Nanobody design review: the Pedobacter KTSC domain-containing protein

Target, a KTSC domain-containing protein from Pedobacter, or possibly one domain of it: MKTRLLNTRNKIVTPSSGTTNHVDYAEHKQVLEIAYTGGKTYHYYNVDLNVWNEYRTEVLNGGSSGVFVNTRIKPVYHNYEQIY

Starting nanobody (VHH): QVQLQESGGGLVQAGGSLRLSCAASGRTSSIAAMGWFRKAPGKEREFVAAIFWSSGRIYYADSVKGRFAFSRDNAKNTVYLQMNSLKPEDTAVYYCVAFVYNEDDRDEPDLLPYWGQGTQVTVSS

The two are predicted to dock like this:
Amino acid sequence: MKTRLLNTRNKIVTPSSGTTNHVDYAEHKQVLEIAYTGGKTYHYYNVDLNVWNEYRTEVLNGGSSGVFVNTRIKPVYHNYEQIY
Amino acid sequence: QVQLQESGGGLVQAGGSLRLSCAASGRTSSIAAMGWFRKAPGKEREFVAAIFWSSGRIYYADSVKGRFAFSRDNAKNTVYLQMNSLKPEDTAVYYCVAFVYNEDDRDEPDLLPYWGQGTQVTVSS
Repeated sequence: MKTRLLNTRNKIVTPSSGTTNHVDYAEHKQVLEIAYTGGKTYHYYNVDLNVWNEYRTEVLNGGSSGVFVNTRIKPVYHNYEQIY
Repeated sequence: QVQLQESGGGLVQAGGSLRLSCAASGRTSSIAAMGWFRKAPGKEREFVAAIFWSSGRIYYADSVKGRFAFSRDNAKNTVYLQMNSLKPEDTAVYYCVAFVYNEDDRDEPDLLPYWGQGTQVTVSS
């Protein structure tokens, strides 16, 4: 079976988050991957690089992955697919 | 439960300024973020600006950076959006939003959005 995970160098594992297990971003495709703690994984399409850079900043510098995804991703990017 | 009171919209000439206000009341201790979105006719609702409570970081959409300034009143659970150098493409209904932790689960997926009624901003050329 072929994995649909992006598996890029941008992947950030978020073990202390109650929302996400990992986030990842494919720069050339502009696809954001969110693996939610409930076991579902989504790809959000047409996510600008600057939004990824802000997400990365929040996650790596003491911010909340869950707050970012619920404020900046879900209400904004409506072209998405559940891949798992 | 959070209630939002928006104000400050109106009609302004291109190049002008407006200041939007949004006051939150009710169960405000569980607010994780507050911000502004806008909806123009024929377009999808778009992010404008927000502050994240825990980090204190403020984020802007690229289309408004350098022209709009977001601020917060420390004492009143009130946020402001100072909109300068307004352009006709800024014409939209502006919605204040508060994203609130679910009462028993601060970790997700349960941030609940509370939206204001919206305030019209019209920028004439």

The site is a mostly helical surface. One side is polar and acidic, with target Asn50, Glu54 and Glu58. The other offers nonpolar contact at target Val67, Phe68, Thr71, Pro75 and Val76. Residues are numbered sequentially along each chain, not by an antibody scheme.

In the starting binder, Ser55, Arg57 and Tyr59 of CDR2 converge on target Glu58, while Phe52 lies against Glu58, Val67, Phe68, Thr71 and Arg72. From CDR3, Phe99 meets target Thr71 and Pro75, Tyr101 meets Val67, and Leu111 meets Val67 and Asn70. The framework contributes too: Phe37 rests on target Pro75 and Val76, Phe47 rests on Arg72, Asp62 hydrogen-bonds to Asn50, and Lys65 pairs with Glu54.

All structures and binding outcomes here are predictions from modeled complexes, not measurements. Each step edits the binder and is compared with the baseline, the best design up to that point.

Given Phe52Leu/Glu108Asp/Pro109Gly, the binder is predicted to bind the target better. In CDR2, the smaller Leu52 keeps target Glu58, Val67 and Phe68 but gives up Thr71 and Arg72. In CDR3, Glu108 has no stable contact, whereas Asp108 hydrogen-bonds to target Thr19, Ser64 and the Gly66 backbone, rests on Gly66 and Val67, and bonds to Asn70 through its own backbone. Pro109 only grazes target Asn70, while Gly109 makes a backbone hydrogen bond to Thr19. Removing proline may let the loop settle against the target, though no edit is isolated. All three enter the baseline.

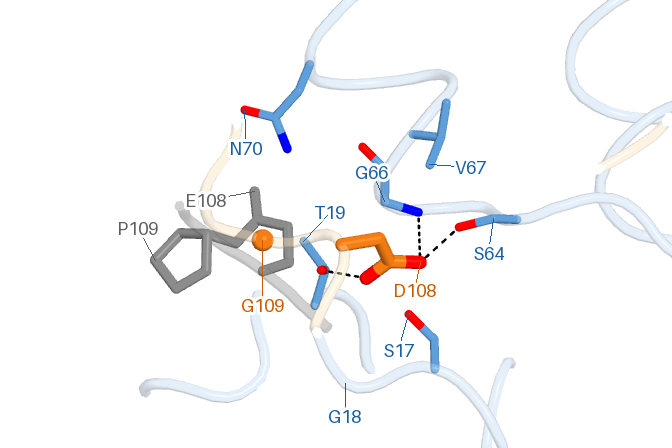
Glu108Asp and Pro109Gly near target Thr19, Ser64, Gly66, Val67 and Asn70, with old side chains gray, new ones orange and target residues blue. Throughout, dashed lines are the polar contacts of just the one model drawn; only those that persist from model to model count as bonds in the text.

With Ala32Thr/Ser55Arg/Asp108Thr, the binder is predicted to hold the target far less firmly, and no reliable pose emerges. In the baseline, Ala32 of CDR1 touches target Val67, Ser55 hydrogen-bonds to Glu58, and Asp108 bonds around Thr19 and Ser64. Arginine would complement Glu58 in charge but may be too long for the serine's place. Any of the edits could be responsible, and none is kept.

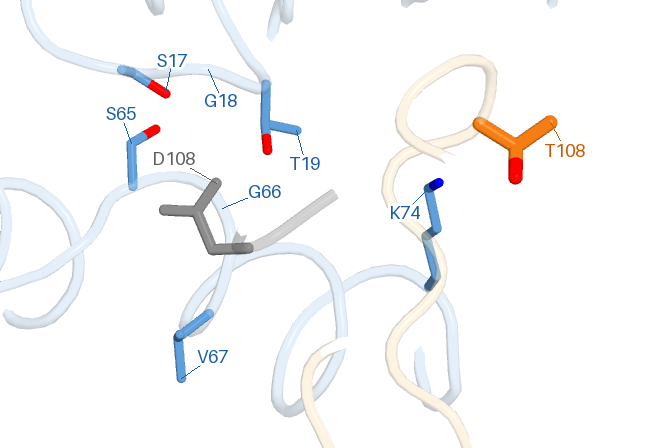
Asp108Thr laid onto the baseline pose, near target Thr19, Gly66 and Val67.

For Ser55Asn, the computed call on binding is unfavorable. Asparagine keeps the hydrogen bond to target Glu58, and binder Arg57 gains packing there. However, Arg57 loses its packing on target Asn61, Leu52 leaves Phe68, and Asp108 loses its bond to Thr19. The larger side chain may preserve its own bond by shifting its neighbors. Ser55 stays.

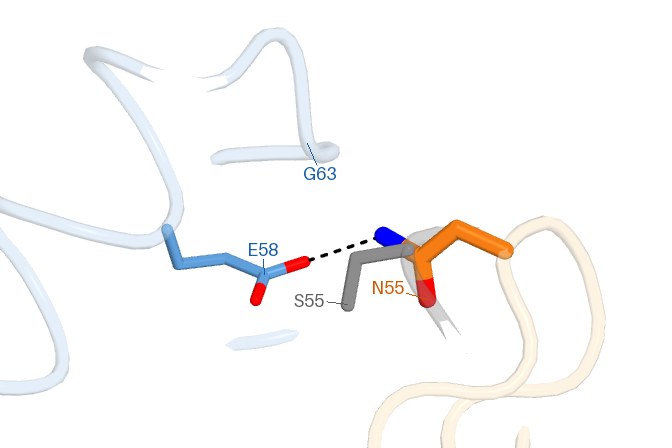
Ser55Asn beside target Glu58 and Gly63.

Asp108Asn is expected to make the binder neither tighter nor looser than the baseline. The aspartate's network gives way to a backbone hydrogen bond to target Thr19, and binder Arg57 no longer rests on target Asn61. That network, and the negative charge, seem to matter less than the structure suggests. The baseline keeps Asp108.

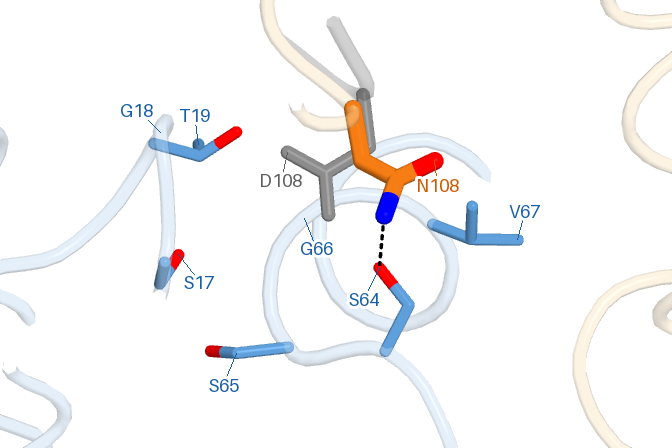
Asp108Asn near target Thr19, Ser64, Gly66 and Val67.

Calculations indicate that Asp108Gly is about neutral toward complex formation. Glycine merely brushes target Thr19, with none of the aspartate's bonds to Thr19, Ser64, Gly66 or Asn70. Polar bonds at an exposed edge compete with water, which may explain why they can go at so little cost. The edit is not adopted.

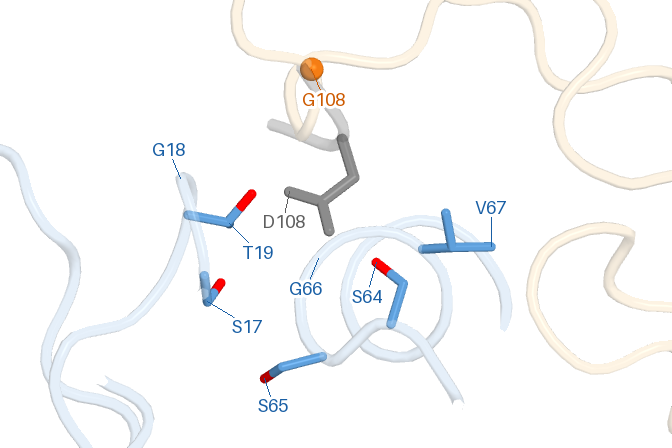
Asp108Gly near target Thr19, Ser64, Gly66 and Val67.

Given Ser54Gly/Asp110Asn, the binder is predicted to bind better. Binder Ser54 only skims target Glu58, Val67 and the loop around Gly63, and Gly54 makes no lasting contact. Position 110 in CDR3 has none before or after, so contacts do not explain the gain. Glycine may ease the CDR2 turn, or one less negative charge may suit the acidic site. Both edits join the baseline.

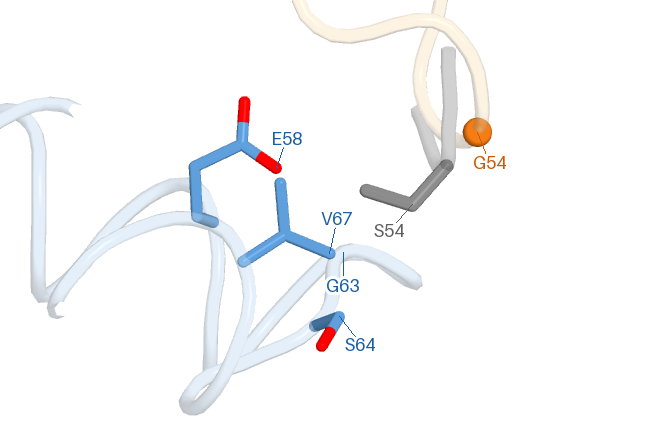
Ser54Gly near target Glu58, Gly63, Ser64 and Val67.

With Asp107Asn/Gly109Asp, the binder is expected to hold the target about as firmly. Position 107 loses a faint touch on target Gly18 and Thr19. Asp109 keeps the backbone hydrogen bond to Thr19 and adds packing against it, so that bond does not require glycine. The baseline is unchanged.

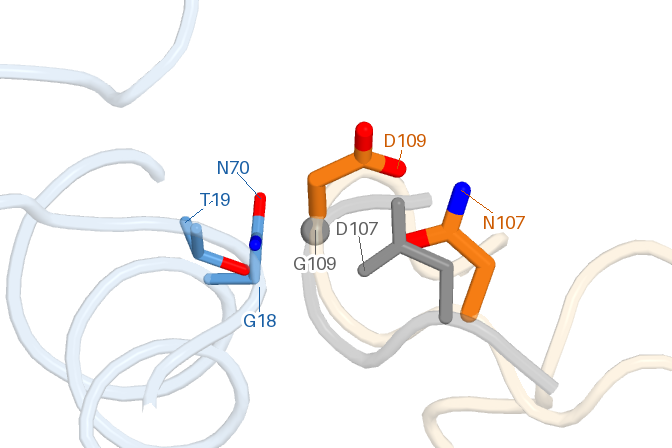
Gly109Asp and Asp107Asn near target Gly18, Thr19 and Asn70.

For Ser55Gly/Arg57Asp, the computed call is strongly unfavorable, with no dependable pose. In the baseline, binder Arg57 forms a salt bridge with target Glu58, lies along Thr57 and hydrogen-bonds to the Asn61 backbone. Aspartate would put a negative charge beside Glu58 just as glycine removes the Ser55 hydroxyl that bonds to it. Repulsion and lost bonds are both plausible causes, and the pair is dropped.

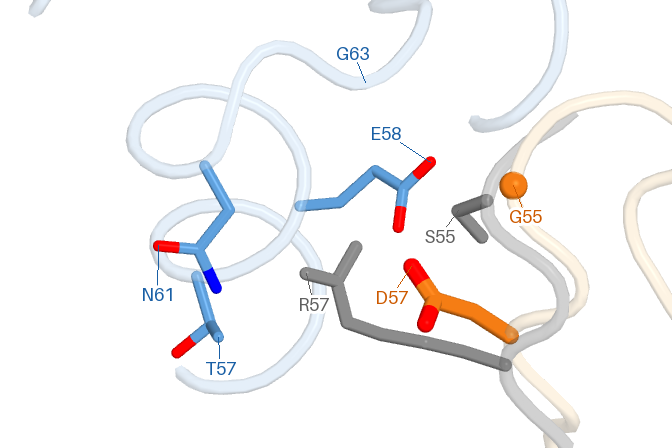
Arg57Asp and Ser55Gly near target Thr57, Glu58, Asn61 and Gly63.

Ala32Val/Arg57Asn/Tyr59Asp is predicted to make a far looser binder, and the model cannot place it with confidence. Baseline Tyr59 lies across target Glu54, Glu58 and Arg72 and hydrogen-bonds to Glu58. Aspartate would trade that ring for an acid near two glutamates, while Asn57 cannot form the salt bridge. Valine also adds bulk where Ala32 grazes target Val67. The effects cannot be separated, and none of the edits is retained.

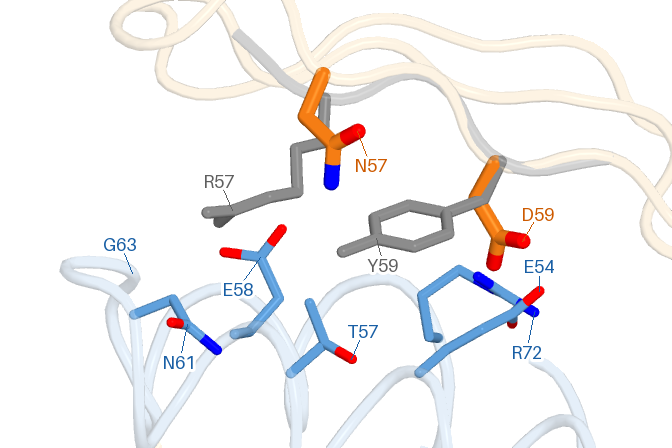
Tyr59Asp and Arg57Asn laid onto the baseline pose, near target Glu54, Glu58, Asn61 and Arg72.

Calculations indicate that Tyr59Asp/Leu111Gly strongly disfavors complex formation, again without a trustworthy pose. Binder Arg57 is intact this time, but the tyrosine on target Glu54 and Glu58 is gone, as is the leucine that covers Val67 and Asn70. Weakening both sides of the site at once probably leaves too little to anchor the binder. The baseline stands.

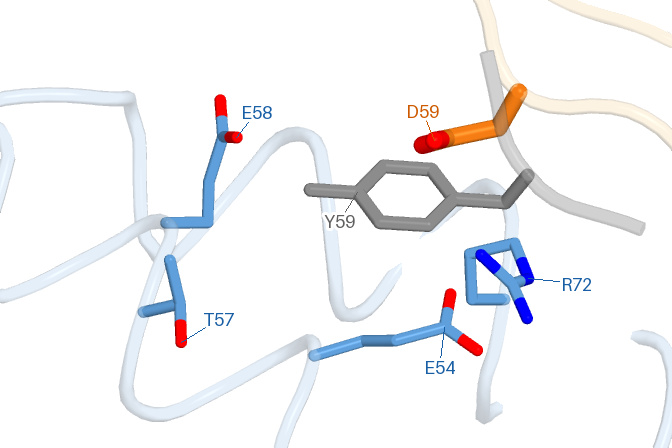
Tyr59Asp near target Glu54, Thr57, Glu58 and Arg72.

Given Leu112Pro, the binder is expected to bind far worse, and no convincing pose is found. Leu112 has no stable target contact, so the cause is probably indirect. Proline restricts the backbone and removes its amide hydrogen, which could distort CDR3 right next to the contacting Leu111. Leu112 stays.

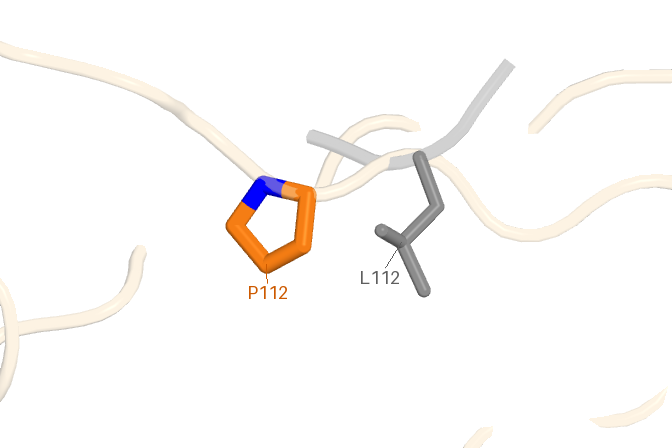
Leu112Pro, with no target residue close enough to be drawn.

With Arg57Lys/Phe99Leu, the binder is predicted to hold the target much less firmly, and its placement becomes uncertain. Both edits look conservative. Lysine keeps the charge but lacks the broad guanidinium group that may let arginine reach target Glu58 and the Asn61 backbone together. Leucine offers less surface than Phe99 lays on target Thr71 and Pro75. Either could account for the loss, and both are discarded.

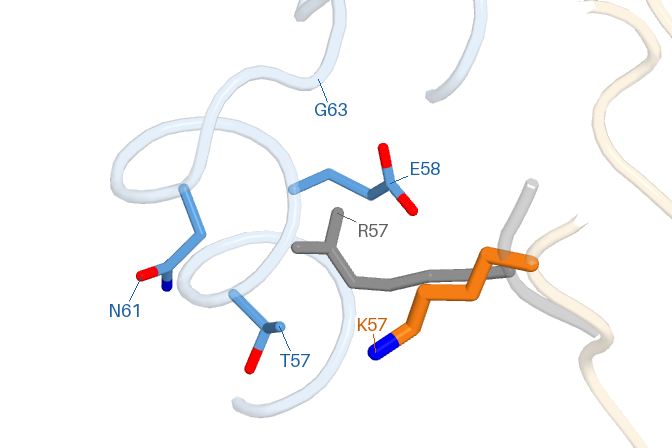
Arg57Lys laid onto the baseline pose, near target Thr57, Glu58, Asn61 and Gly63.

For Leu52Ile/Tyr101His, the computed call is strongly unfavorable. Ile52 keeps target Glu58, Val67 and Phe68 but misses Thr71, and His101 loses the tyrosine's light touch on Val67. Binder Asp108 gains packing on target Val67 and loses its bond to Thr19. These changes are small for so large a drop. Isoleucine's branching near the backbone may fit poorly, or Tyr101 may support the shape of CDR3. Neither edit is kept.

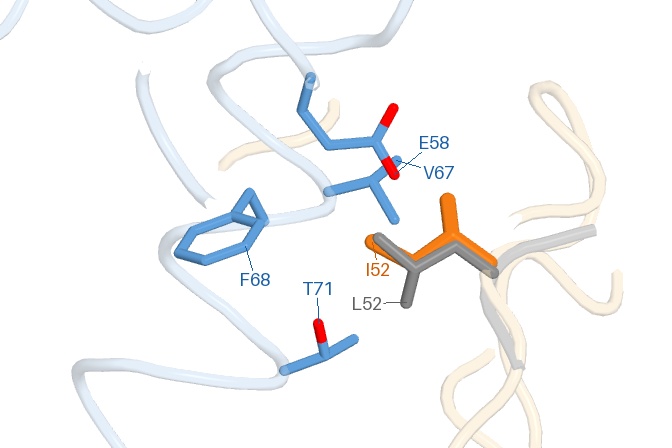
Leu52Ile near target Glu58, Val67, Phe68 and Thr71.

Gly109Ser/Leu111Tyr is expected to make the binder looser. Ser109 loses the backbone bond to target Thr19 and only brushes Asn70. Tyr111 keeps Val67 and Asn70 and extends to Gly66, while binder Asp108 loses its contacts with Gly66 and Asn70, and Arg57 leaves target Thr57. Since position 109 has already accepted an aspartate, crowding by the tyrosine ring is a reasonable but untested explanation. The baseline holds.

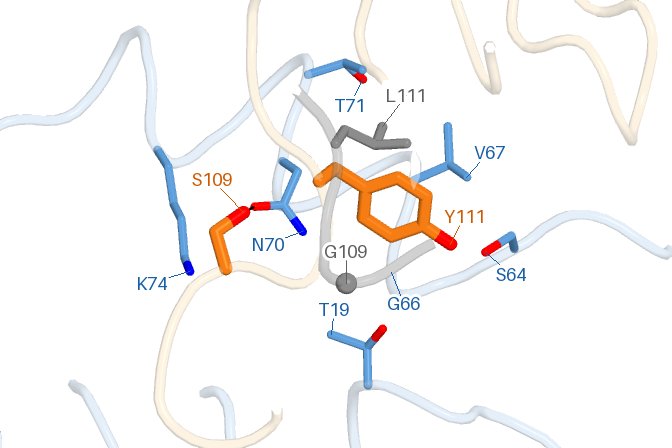
Leu111Tyr and Gly109Ser near target Thr19, Gly66, Val67 and Asn70.

Calculations indicate that Trp53Val favors complex formation. Neither side chain at this CDR2 position keeps a contact with the target. Elsewhere, binder Asp62 gains packing on target Asn50, while Leu52 leaves Val67 and Tyr59 leaves Arg72. These shifts do not account for the gain, which may come from how the smaller residue lets CDR2 sit. Val53 enters the baseline.

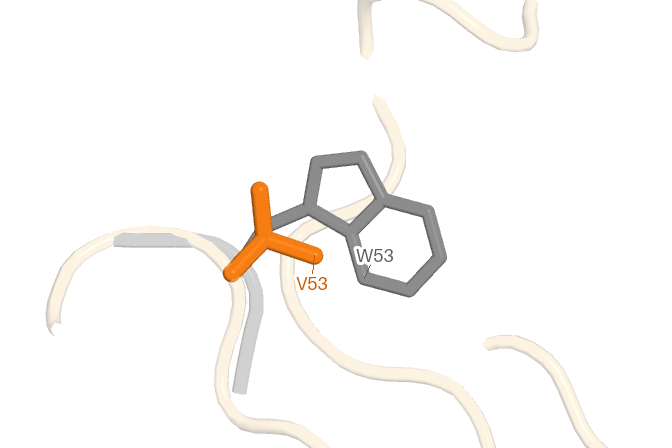
Trp53Val, with no target residue near enough to be drawn.

Given Tyr59Phe, the binder is predicted to bind worse. The ring stays on target Glu54 and picks up Phe68 and Arg72, but without the hydroxyl it loses its hold on Glu58. Binder Arg57 shifts onto Glu58 and away from target Thr57 and Asn61, losing its backbone hydrogen bond, while Leu52 regains Val67. The hydroxyl appears to help organize the group around Glu58, and extra packing does not compensate. Tyr59 stays.

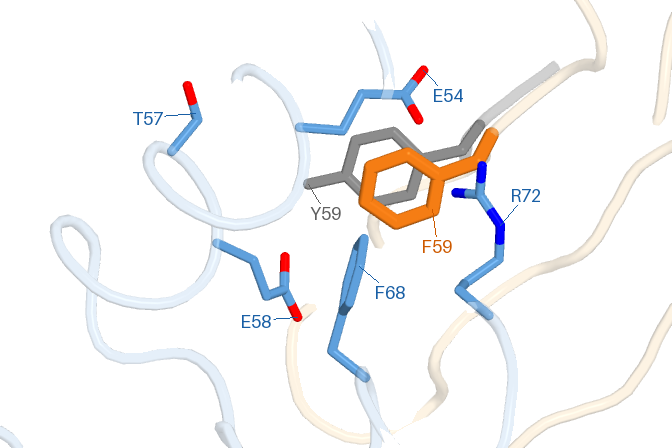
Tyr59Phe near target Glu54, Thr57, Glu58, Phe68 and Arg72.

With Ala32Val/Tyr101Trp, the binder is predicted to hold the target far less firmly. Val32 touches target Val67 as alanine does, while Trp101 loses the tyrosine's slight contact there. Binder Leu52 gains target Val67 and Gly109 gains a backbone bond to Asn70, but Asp62 loses its packing on Asn50 and Asp108 its bonds to Thr19 and Ser64. Those bonds appear dispensable from earlier steps, so added bulk near Val67 may be the greater problem. Both edits are dropped.

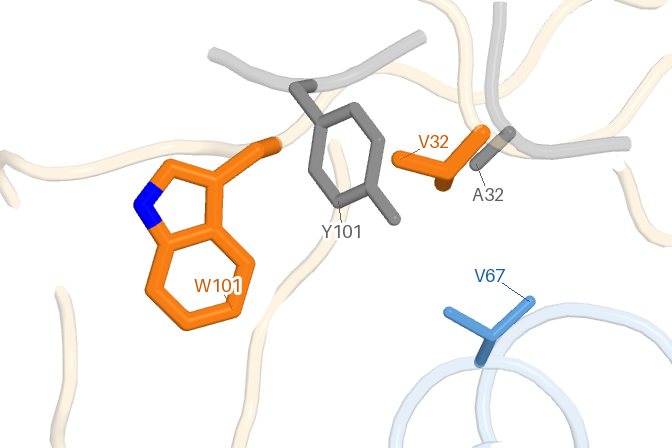
Ala32Val and Tyr101Trp near target Val67.

For Leu52Arg/Asp108Thr, the computed call is strongly unfavorable, and no reliable pose remains. Baseline Leu52 sits against target Glu58 and Phe68, where arginine would bring a long, charged side chain into a partly nonpolar spot. Threonine replaces the aspartate that bonds to target Thr19 and Ser64. Position 108 tolerates asparagine and glycine, which points toward Arg52, but threonine appears only in variants that lose their pose and cannot be cleared. The baseline is retained.

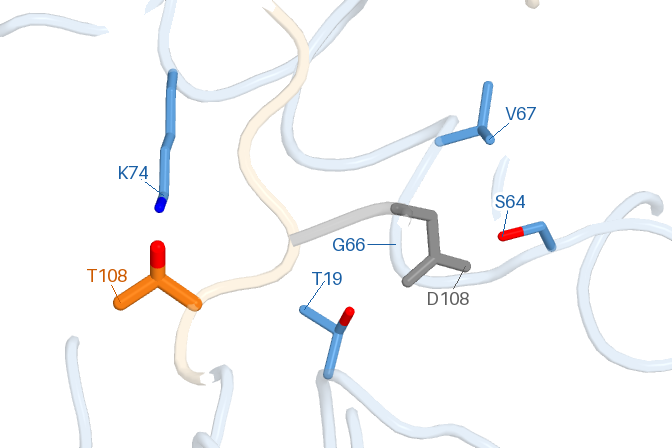
Asp108Thr laid onto the baseline pose, near target Thr19, Ser64, Gly66 and Val67.

The best design overall carries Phe52Leu/Trp53Val/Ser54Gly/Glu108Asp/Pro109Gly/Asp110Asn. It is predicted to bind far better than the start, with a confidently modeled interface.

Final sequence: QVQLQESGGGLVQAGGSLRLSCAASGRTSSIAAMGWFRKAPGKEREFVAAILVGSGRIYYADSVKGRFAFSRDNAKNTVYLQMNSLKPEDTAVYYCVAFVYNEDDRDDGNLLPYWGQGTQVTVSS

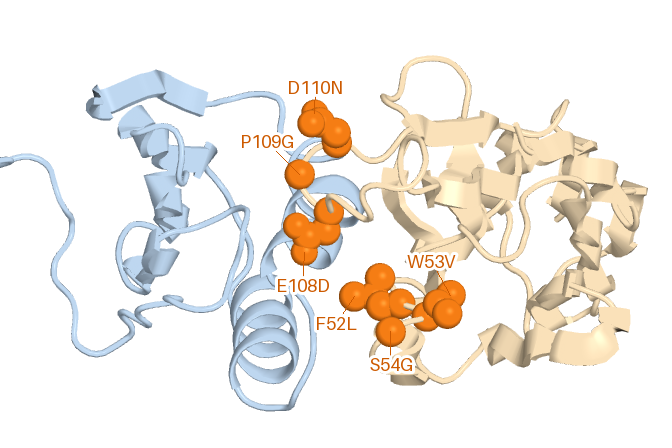
The final complex, with the target pale blue, the binder pale orange and side chains that differ from the start as orange spheres.

The predictions favor a binder that surrounds target Glu58 with hydrogen-bond donors: a small serine at 55, an arginine at 57 that also reaches the Asn61 backbone, and a tyrosine at 59. Single edits support Ser55 and the Tyr59 hydroxyl, while the case for Arg57 rests on combined edits. On the nonpolar side, the favored design places Leu52 on target Phe68, Phe99 on Thr71 and Pro75, and Leu111 and a small Ala32 on Val67. Framework Phe37, Phe47 and Asp62 meet target Val76, Arg72 and Asn50, though their importance is untested.

The CDR3 edge near target Thr19 is more forgiving, with aspartate, asparagine or glycine at 108 predicted to bind about equally. Residues with little or no contact also matter: the predictions favor valine over tryptophan at 53, and Gly54 together with Asn110. They disfavor proline at 112 and, in combination with other edits, acids at 57 or 59, arginine at 52 or 55, replacement of Tyr101, and extra bulk at 32 or 111.